The nanobody covers a patch on topoisomerase II from Gammaproteobacteria made of strands, one side of a helix and a short loop. The target sequence may represent just one domain.

Target sequence: MSNQTLIVDLQISADDYLLHYQGHVKQVSCVSRDGRRVQFPTKILQPFVTRSGIHGVFAIEFDRENRFVSIKRLA

Starting nanobody: QVQLQESGGGLVQAGSSLRLACAATGSSYTLISMGWYRQAPGKQRGMVAIITGEGSIDYADSVKGRFTISRDNAKNTVYLQMNSLKPEDTATYYCHAVYDLPGPGIILELEYWGQGTQVTVSS

The predicted pose of the binder on its target:
Amino acid sequence: MSNQTLIVDLQISADDYLLHYQGHVKQVSCVSRDGRRVQFPTKILQPFVTRSGIHGVFAIEFDRENRFVSIKRLA
Amino acid sequence: QVQLQESGGGLVQAGSSLRLACAATGSSYTLISMGWYRQAPGKQRGMVAIITGEGSIDYADSVKGRFTISRDNAKNTVYLQMNSLKPEDTATYYCHAVYDLPGPGIILELEYWGQGTQVTVSS
């Protein structure tokens, strides 16, 4: 059984990420580099937050049932 | 910063009417939906009526034919006209709004709740 990995580019300003700490952000929606729509809760991005927000290229792994498995920063 | 302000709650006798209003301020985000949820003591919060940014409307079965949701886009305000009130409608009524905040290559789905307004219907 193979999981699927989607590559996404994320640019979330510190001000926009603050909405997460205020309890207002439910999900992030974006399009992966291969054109598929990706939706995930903002909490999985917590390890990557900086003073300038969240910026980078990420690999998000999902299982065969489209459940979140892992996230890794690539760049 | 979005703020939702409810008004119009109160104590009324069964068979009476009330009109709730919820004004949204402080947002230029794209509205996905606004509406009303309610929670009675010991119950989970449940949907009452929702209107989408495109104008589609959905009601809980228990209020169909008695409650009417409407929206004034110019004032960013949603109304709930509640007719033929029953003691079972007694609850705290919460305004609820969902917005999209687009960014570079992303959309953040945002959720806001009002503080709630009490509706009490005596028999």
């Amino acid at each position: 059984m193979s999981n699927q990995t989607l590559i996404v580019d994320l640019q979330i300003s510190a001000d926009d990420y603050l909405l997460h700490y205020q309890g207002h952000v439910k999900q992030v929606s974006c399009v992966s580099r291969d054109g598929r729509r990706v939706q995930f809760p903002t909490k999985i991005l917590q390890p990557f937050v900086t003073r300038s927000g969240i910026h980078g290229v990420f690999a998000i792994e999902f299982d065969r049932e489209n459940r979140f498995v892992s996230i890794k920063r690539l760049a | 910063q979005v703020q939702l302000q409810e008004s119009g709650g109160g104590l009324v006798q069964a068979g009476s009417s009330l009109r709730l209003a919820c004004a949204a301020t402080g947002s230029s985000y794209t509205l996905i939906s606004m509406g009303w949820y309610r929670q009675a003591p010991g119950k989970q919060r449940g949907m009452v009526a929702i209107i989408t940014g495109e104008g589609s409307i959905d009601y809980a079965d228990s209020v169909k034919g008695r409650f009417t949701i409407s929206r004034d886009n110019a004032k960013n305000t949603v109304y709930l006209q509640m007719n033929s009130l029953k003691p079972e409608d007694t609850a705290t009524y919460y305004c609820h709004a969902v917005y999209d905040l687009p960014g570079p290559g992303i959309i953040l789905e945002l959720e806001y709740w009002g503080q709630g307004t009490q509706v009490t219907v005596s028999s």

Numbering runs sequentially along each chain. Positions 101 to 112 all lie in the binder's CDR3 loop, whose backbone initially hydrogen-bonds to target H24, K26, Q27 and S29. The structures and outcomes here are predictions, with no binding experiment behind them.

## Round 1

Q: How does G105F/E109L compare with the starting design?

A: It is far inferior by the score. G105 only brushed target S29, C30 and V31, while E109 paired backbones with target K26 and Q27. The variant cannot be placed reliably, so the cost of each new hydrophobic side chain is unknown.

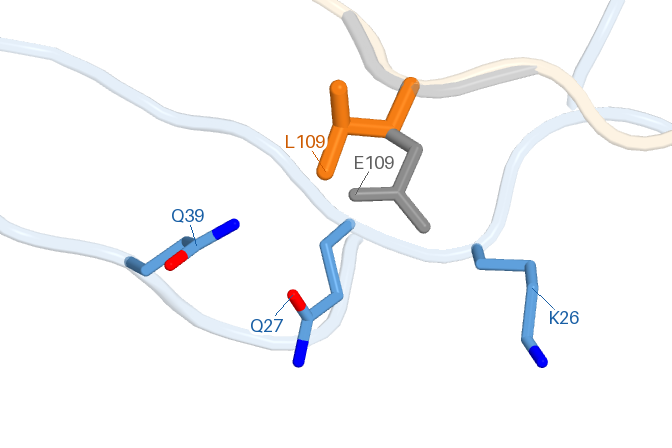
E109L near target K26, Q27 and Q39, with the old side chain gray, the new one orange and target residues blue. Each close-up shows one of several predicted models, with close polar atoms joined by dashes; the text counts only contacts that most of the models share.

## Round 2

Q: What does Y29F/L101P do?

A: The score rates it far inferior. Binder Y29, in CDR1, grazed target L19, and L101 grazed target D16 and L19. Such light contacts hardly explain why no dependable pose emerges, though proline may constrain CDR3.

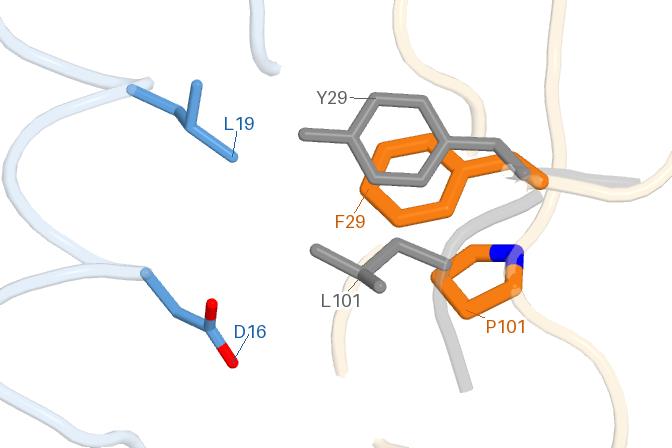
Y29F/L101P overlaid on the earlier pose, near target D16 and L19.

## Round 3

Q: How does E109Q/Y112I fare?

A: It scores as far inferior. The backbone-paired E109 loses its charge, and the ring that lay against target H24 disappears. Either could matter, but the pose is too uncertain to tell.

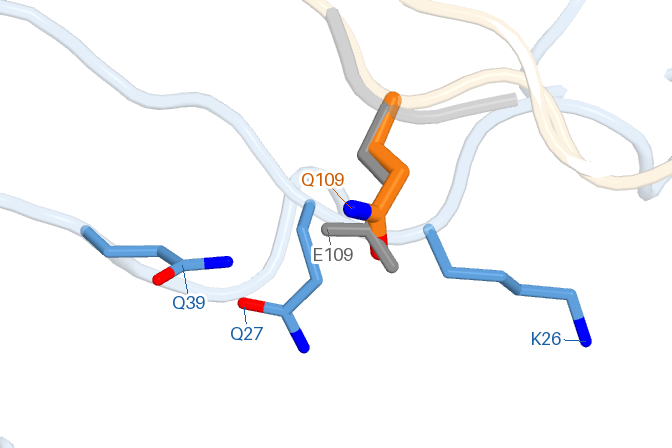
E109Q near target K26, Q27 and Q39.

## Round 4

Q: What follows from L101I/L110Y?

A: This pair is far inferior by the score, with no trustworthy pose. L101 made only glancing contact, but L110 nestled against target L19 and V25, a hydrophobic spot where tyrosine may be too large or polar.

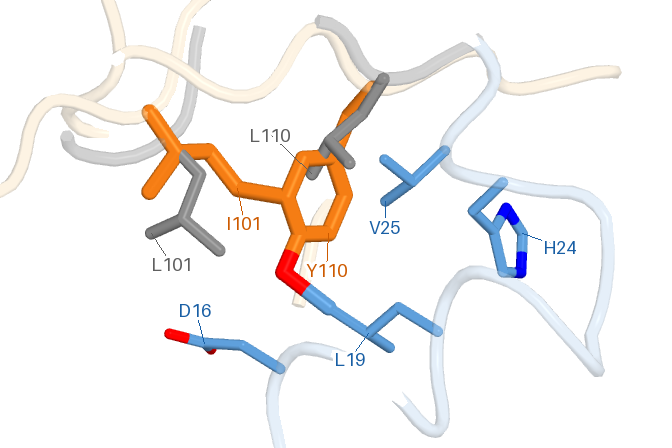
L101I/L110Y near target D16, L19, H24 and V25.

## Round 5

Q: Where does P104A/I107Y stand?

A: By the score, it is far inferior, and its placement is unreliable. P104 rested on target Q11, and I107 paired backbones with target S29. Losing proline's rigidity or adding a bulky ring could unsettle this stretch.

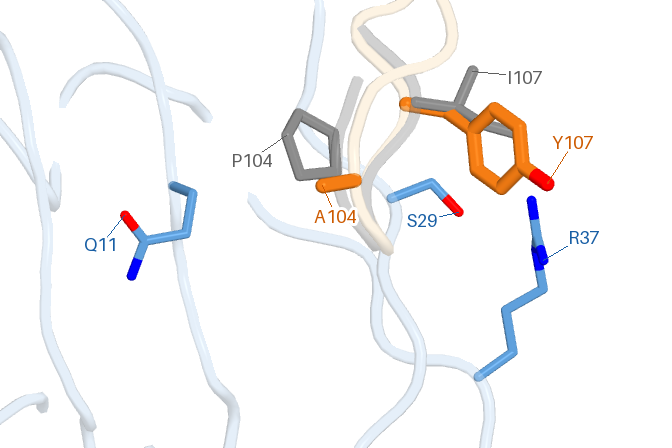
P104A/I107Y near target Q11, S29 and R37.

## Round 6

Q: What comes of P104R/L110Y?

A: Its score is far inferior. The proline against target Q11 and the leucine against target L19 and V25 both go, and no credible pose remains. Each position has now changed in two unsuccessful pairs, but never alone.

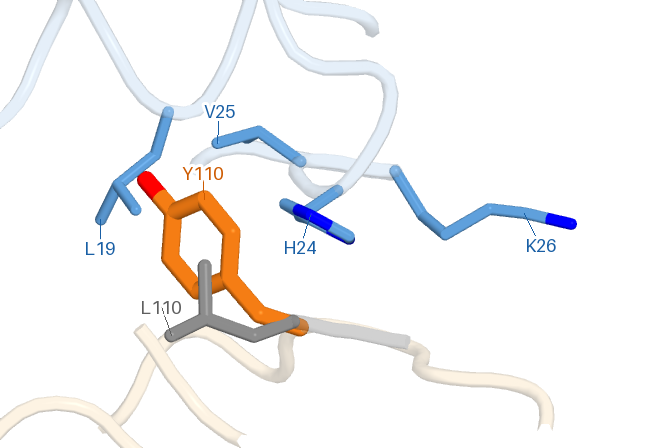
L110Y overlaid on the earlier pose, near target L19, H24, V25 and K26.

## Round 7

Q: How does G105S/I106D perform?

A: The variant scores far inferior and has no dependable placement. G105 hardly met the target, whereas I106 sat against target I12, V28 and C30. Burying aspartate's charge among those nonpolar residues is probably costly.

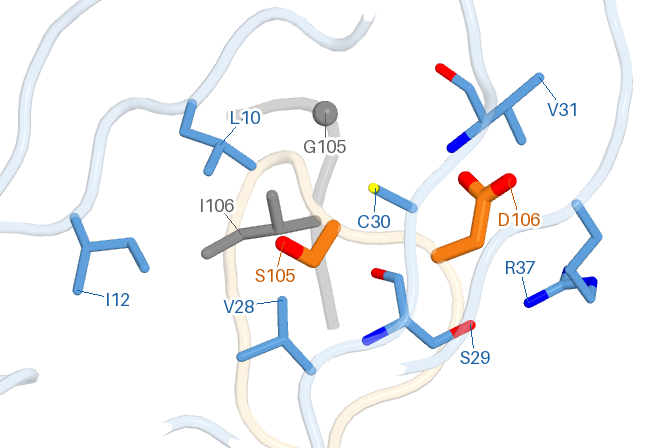
G105S/I106D overlaid on the earlier pose, near target I12, V28, S29 and C30.

## Round 8

Q: What does I106V/Y112F do?

A: It is superior by the score and becomes the running best. V106 keeps target V28 but gives up I12 and C30, F112 still lies against target H24, and E109 gains a salt bridge to target K26. Both changes preserve hydrophobic packing, and the new charge pair may supply the gain.

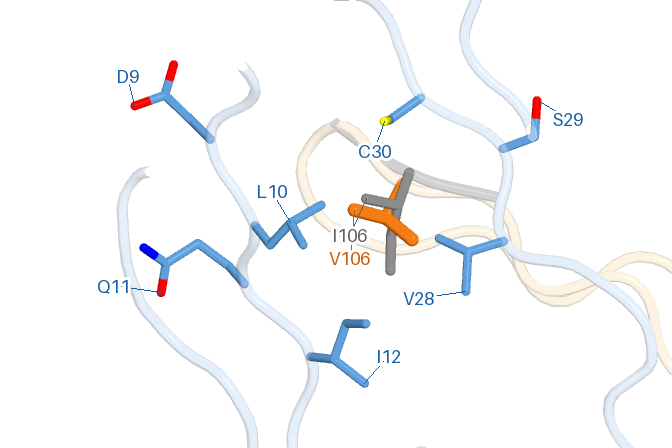
I106V near target I12, V28 and C30.

## Round 9

Q: How does G105L/I107T fare?

A: The score rates it superior, so both changes carry forward. Where glycine only skimmed the surface, L105 packs against target D9 and Q11, plausibly adding buried area. T107 keeps the backbone bond to target S29, and threonine's branched shape suits a strand.

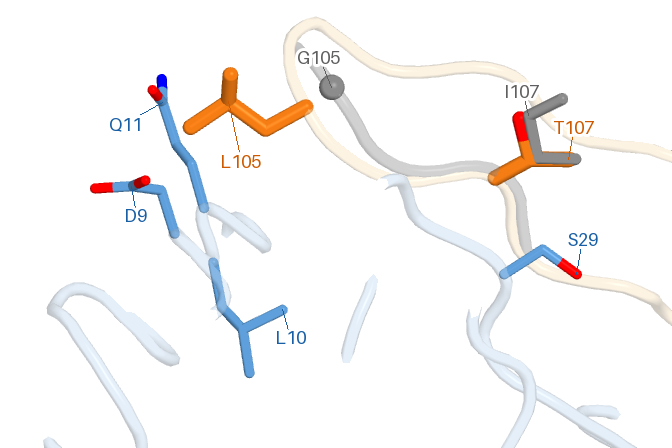
G105L/I107T near target D9, L10, Q11 and S29.

## Round 10

Q: What follows from T107Y/E111A?

A: It scores far inferior to the running best. Y107 still bonds to target S29, and A111 retains the backbone bonds to target H24 and the packing against K26. The contacts leave the drop unexplained, although an acid is removed beside a lysine.

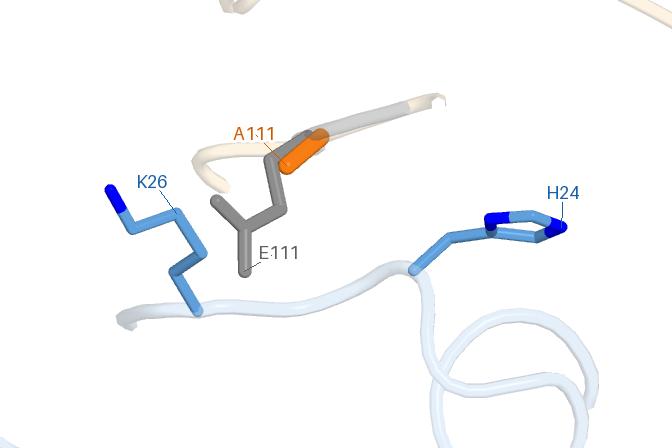
E111A near target H24 and K26.

## Round 11

Q: Where does Y29T/L108I stand?

A: It is inferior by the score. Binder position 29 loses its faint touch on target L19. L108 reached target I12, D16, V25 and V28, but I108 reaches only V25, suggesting that isoleucine's earlier branch fits less well. A new hydrogen bond from binder Q1 to target Q22 does not compensate.

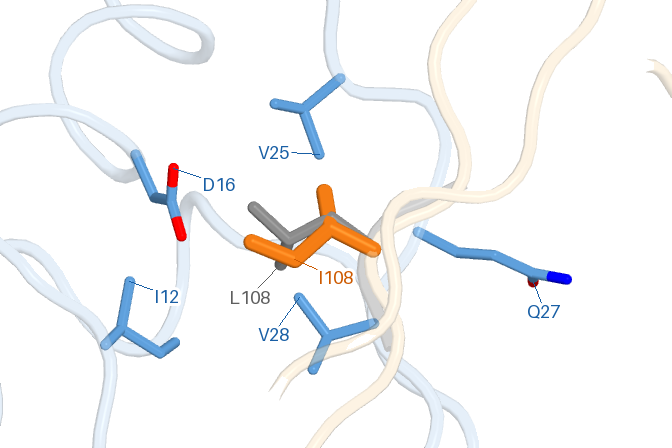
L108I near target I12, D16, V25 and V28.

## Round 12

Q: What comes of P102T/G103R/F112Y?

A: Superior by the score, it becomes the running best. Positions 102 and 103 had no stable target contact; T102 still has none, but R103 forms a salt bridge with target D16. The restored Y112 stays against target H24, and E111 gains a salt bridge to target K26. These charge pairs may outweigh the packing lost between V106 and target L10, and between L108 and target I12 and D16.

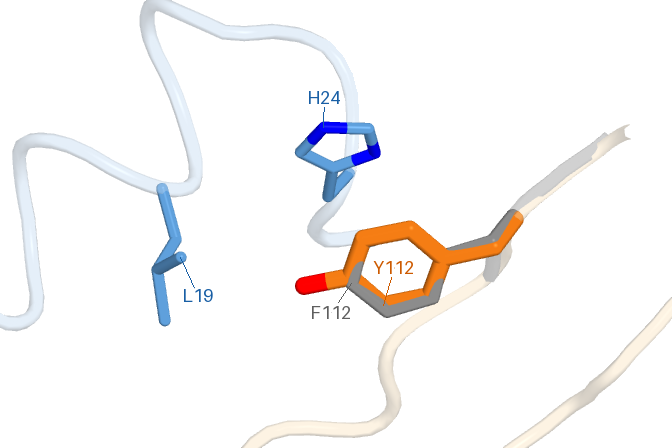
F112Y near target L19 and H24.

## Round 13

Q: How does Y29F/T107Y/E109Y perform?

A: The score is far inferior, and the pose is uncertain. Binder Y29 only grazed target L19, but T107 and E109 bonded to the target strand's backbone. Tyrosine also cannot reproduce E109's salt bridge to target K26, one possible cause.

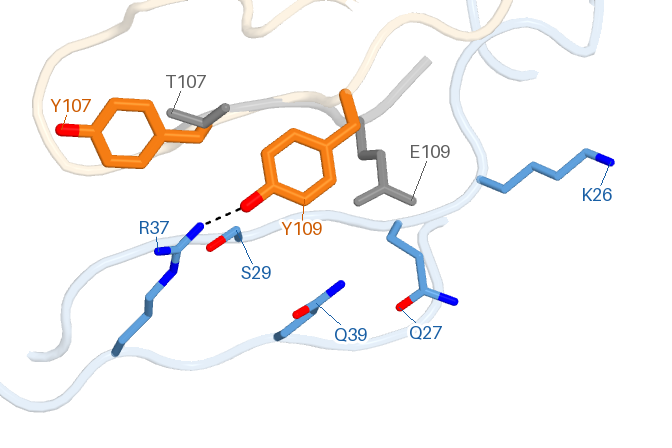
T107Y/E109Y near target K26, Q27, S29 and R37.

## Round 14

Q: What does L105N/E111F do?

A: It comes out far inferior by the score. N105 keeps target Q11 but loses D9. F111 preserves the backbone bonds to target H24 and still leans on K26, but without the salt bridge. Both losses may contribute.

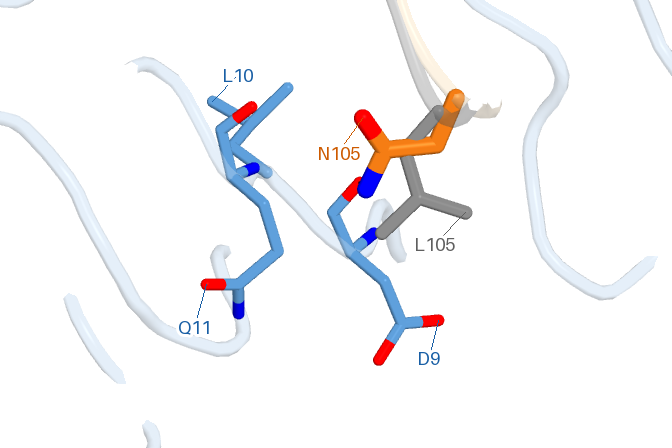
L105N near target D9, L10 and Q11.

## Round 15

Q: How does E109D/E111G fare?

A: The score marks it far inferior, and no reliable pose is found. Both glutamates formed salt bridges with target K26. Aspartate keeps the charge with less reach, while glycine removes it and may loosen the backbone bonded to target H24.

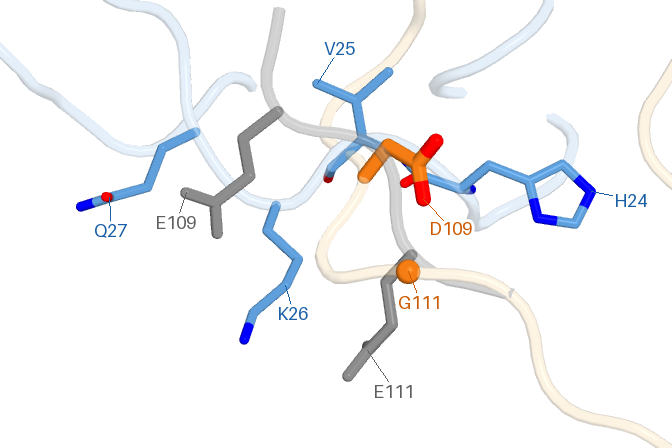
E109D/E111G overlaid on the earlier pose, near target H24, V25, K26 and Q27.

## Round 16

Q: What follows from Y29F/L105V?

A: By the score, it is far inferior. The pose shifts, and V105 meets target P41 instead of D9 and Q11. Binder F29 drops the light contact with target L19, and E111 loses its salt bridge to target K26. Valine may be too short to hold leucine's place.

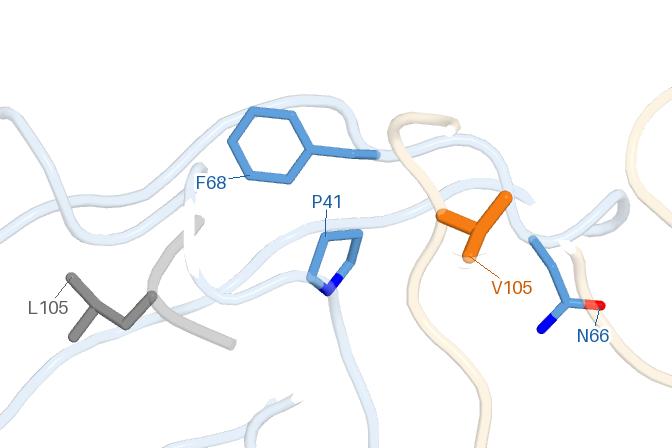
L105V near target P41, N66 and F68, with the old binder overlaid on the new pose.

## Round 17

Q: Where does L101Y/V106T/Y112Q stand?

A: It scores far inferior. Y101 turns glancing contact with target D16 and L19 into packing, T106 trades target I12 for L10 while keeping V28, and Q112 hydrogen-bonds to target H24 instead of packing against it. L108 gains target D16 and L110 gains target H24, but E111 loses a backbone bond to H24 and its salt bridge to K26. Those losses, with greater polarity at 106 and 112, may outweigh the additions.

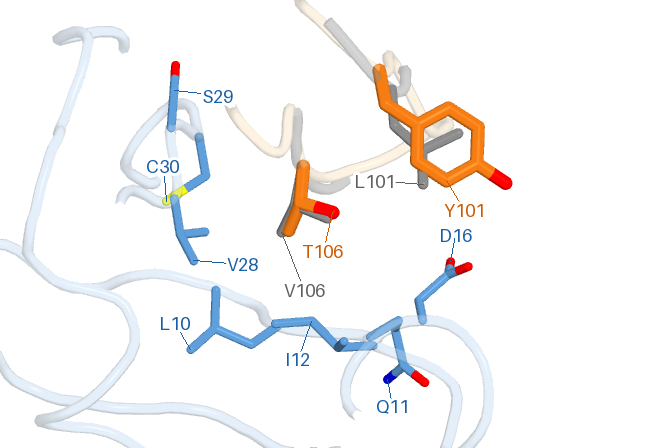
L101Y/V106T near target L10, I12, D16 and V28.

## The resulting design

The overall best comes from round 12 and carries P102T/G103R/G105L/I106V/I107T. It is far superior to the start by the score, with a moderately confident predicted interface.

Final nanobody: QVQLQESGGGLVQAGSSLRLACAATGSSYTLISMGWYRQAPGKQRGMVAIITGEGSIDYADSVKGRFTISRDNAKNTVYLQMNSLKPEDTATYYCHAVYDLTRPLVTLELEYWGQGTQVTVSS

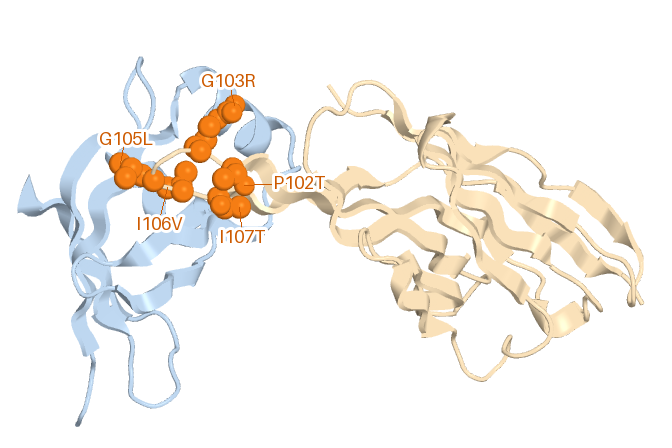
The final complex, with the target pale blue, the binder pale orange and side chains that differ from the start as orange spheres.

The predictions favor a CDR3 whose backbone pairs with target S29, Q27, K26 and H24 through binder positions 107, 109 and 111. They favor complementary charges, with glutamates at 109 and 111 for target K26 and arginine at 103 for target D16.

For packing, they favor leucine at 105 against target D9 and Q11, valine at 106 against target I12 and V28, leucines at 108 and 110 over target L19, V25 and V28, and an aromatic ring at 112 against target H24.

They disfavor variants that replace either glutamate, put tyrosine at 107 or 110, make 106 polar, or exchange leucine 105 or 108 for the alternatives tried. Every round combines changes, so these preferences for individual positions remain inferences.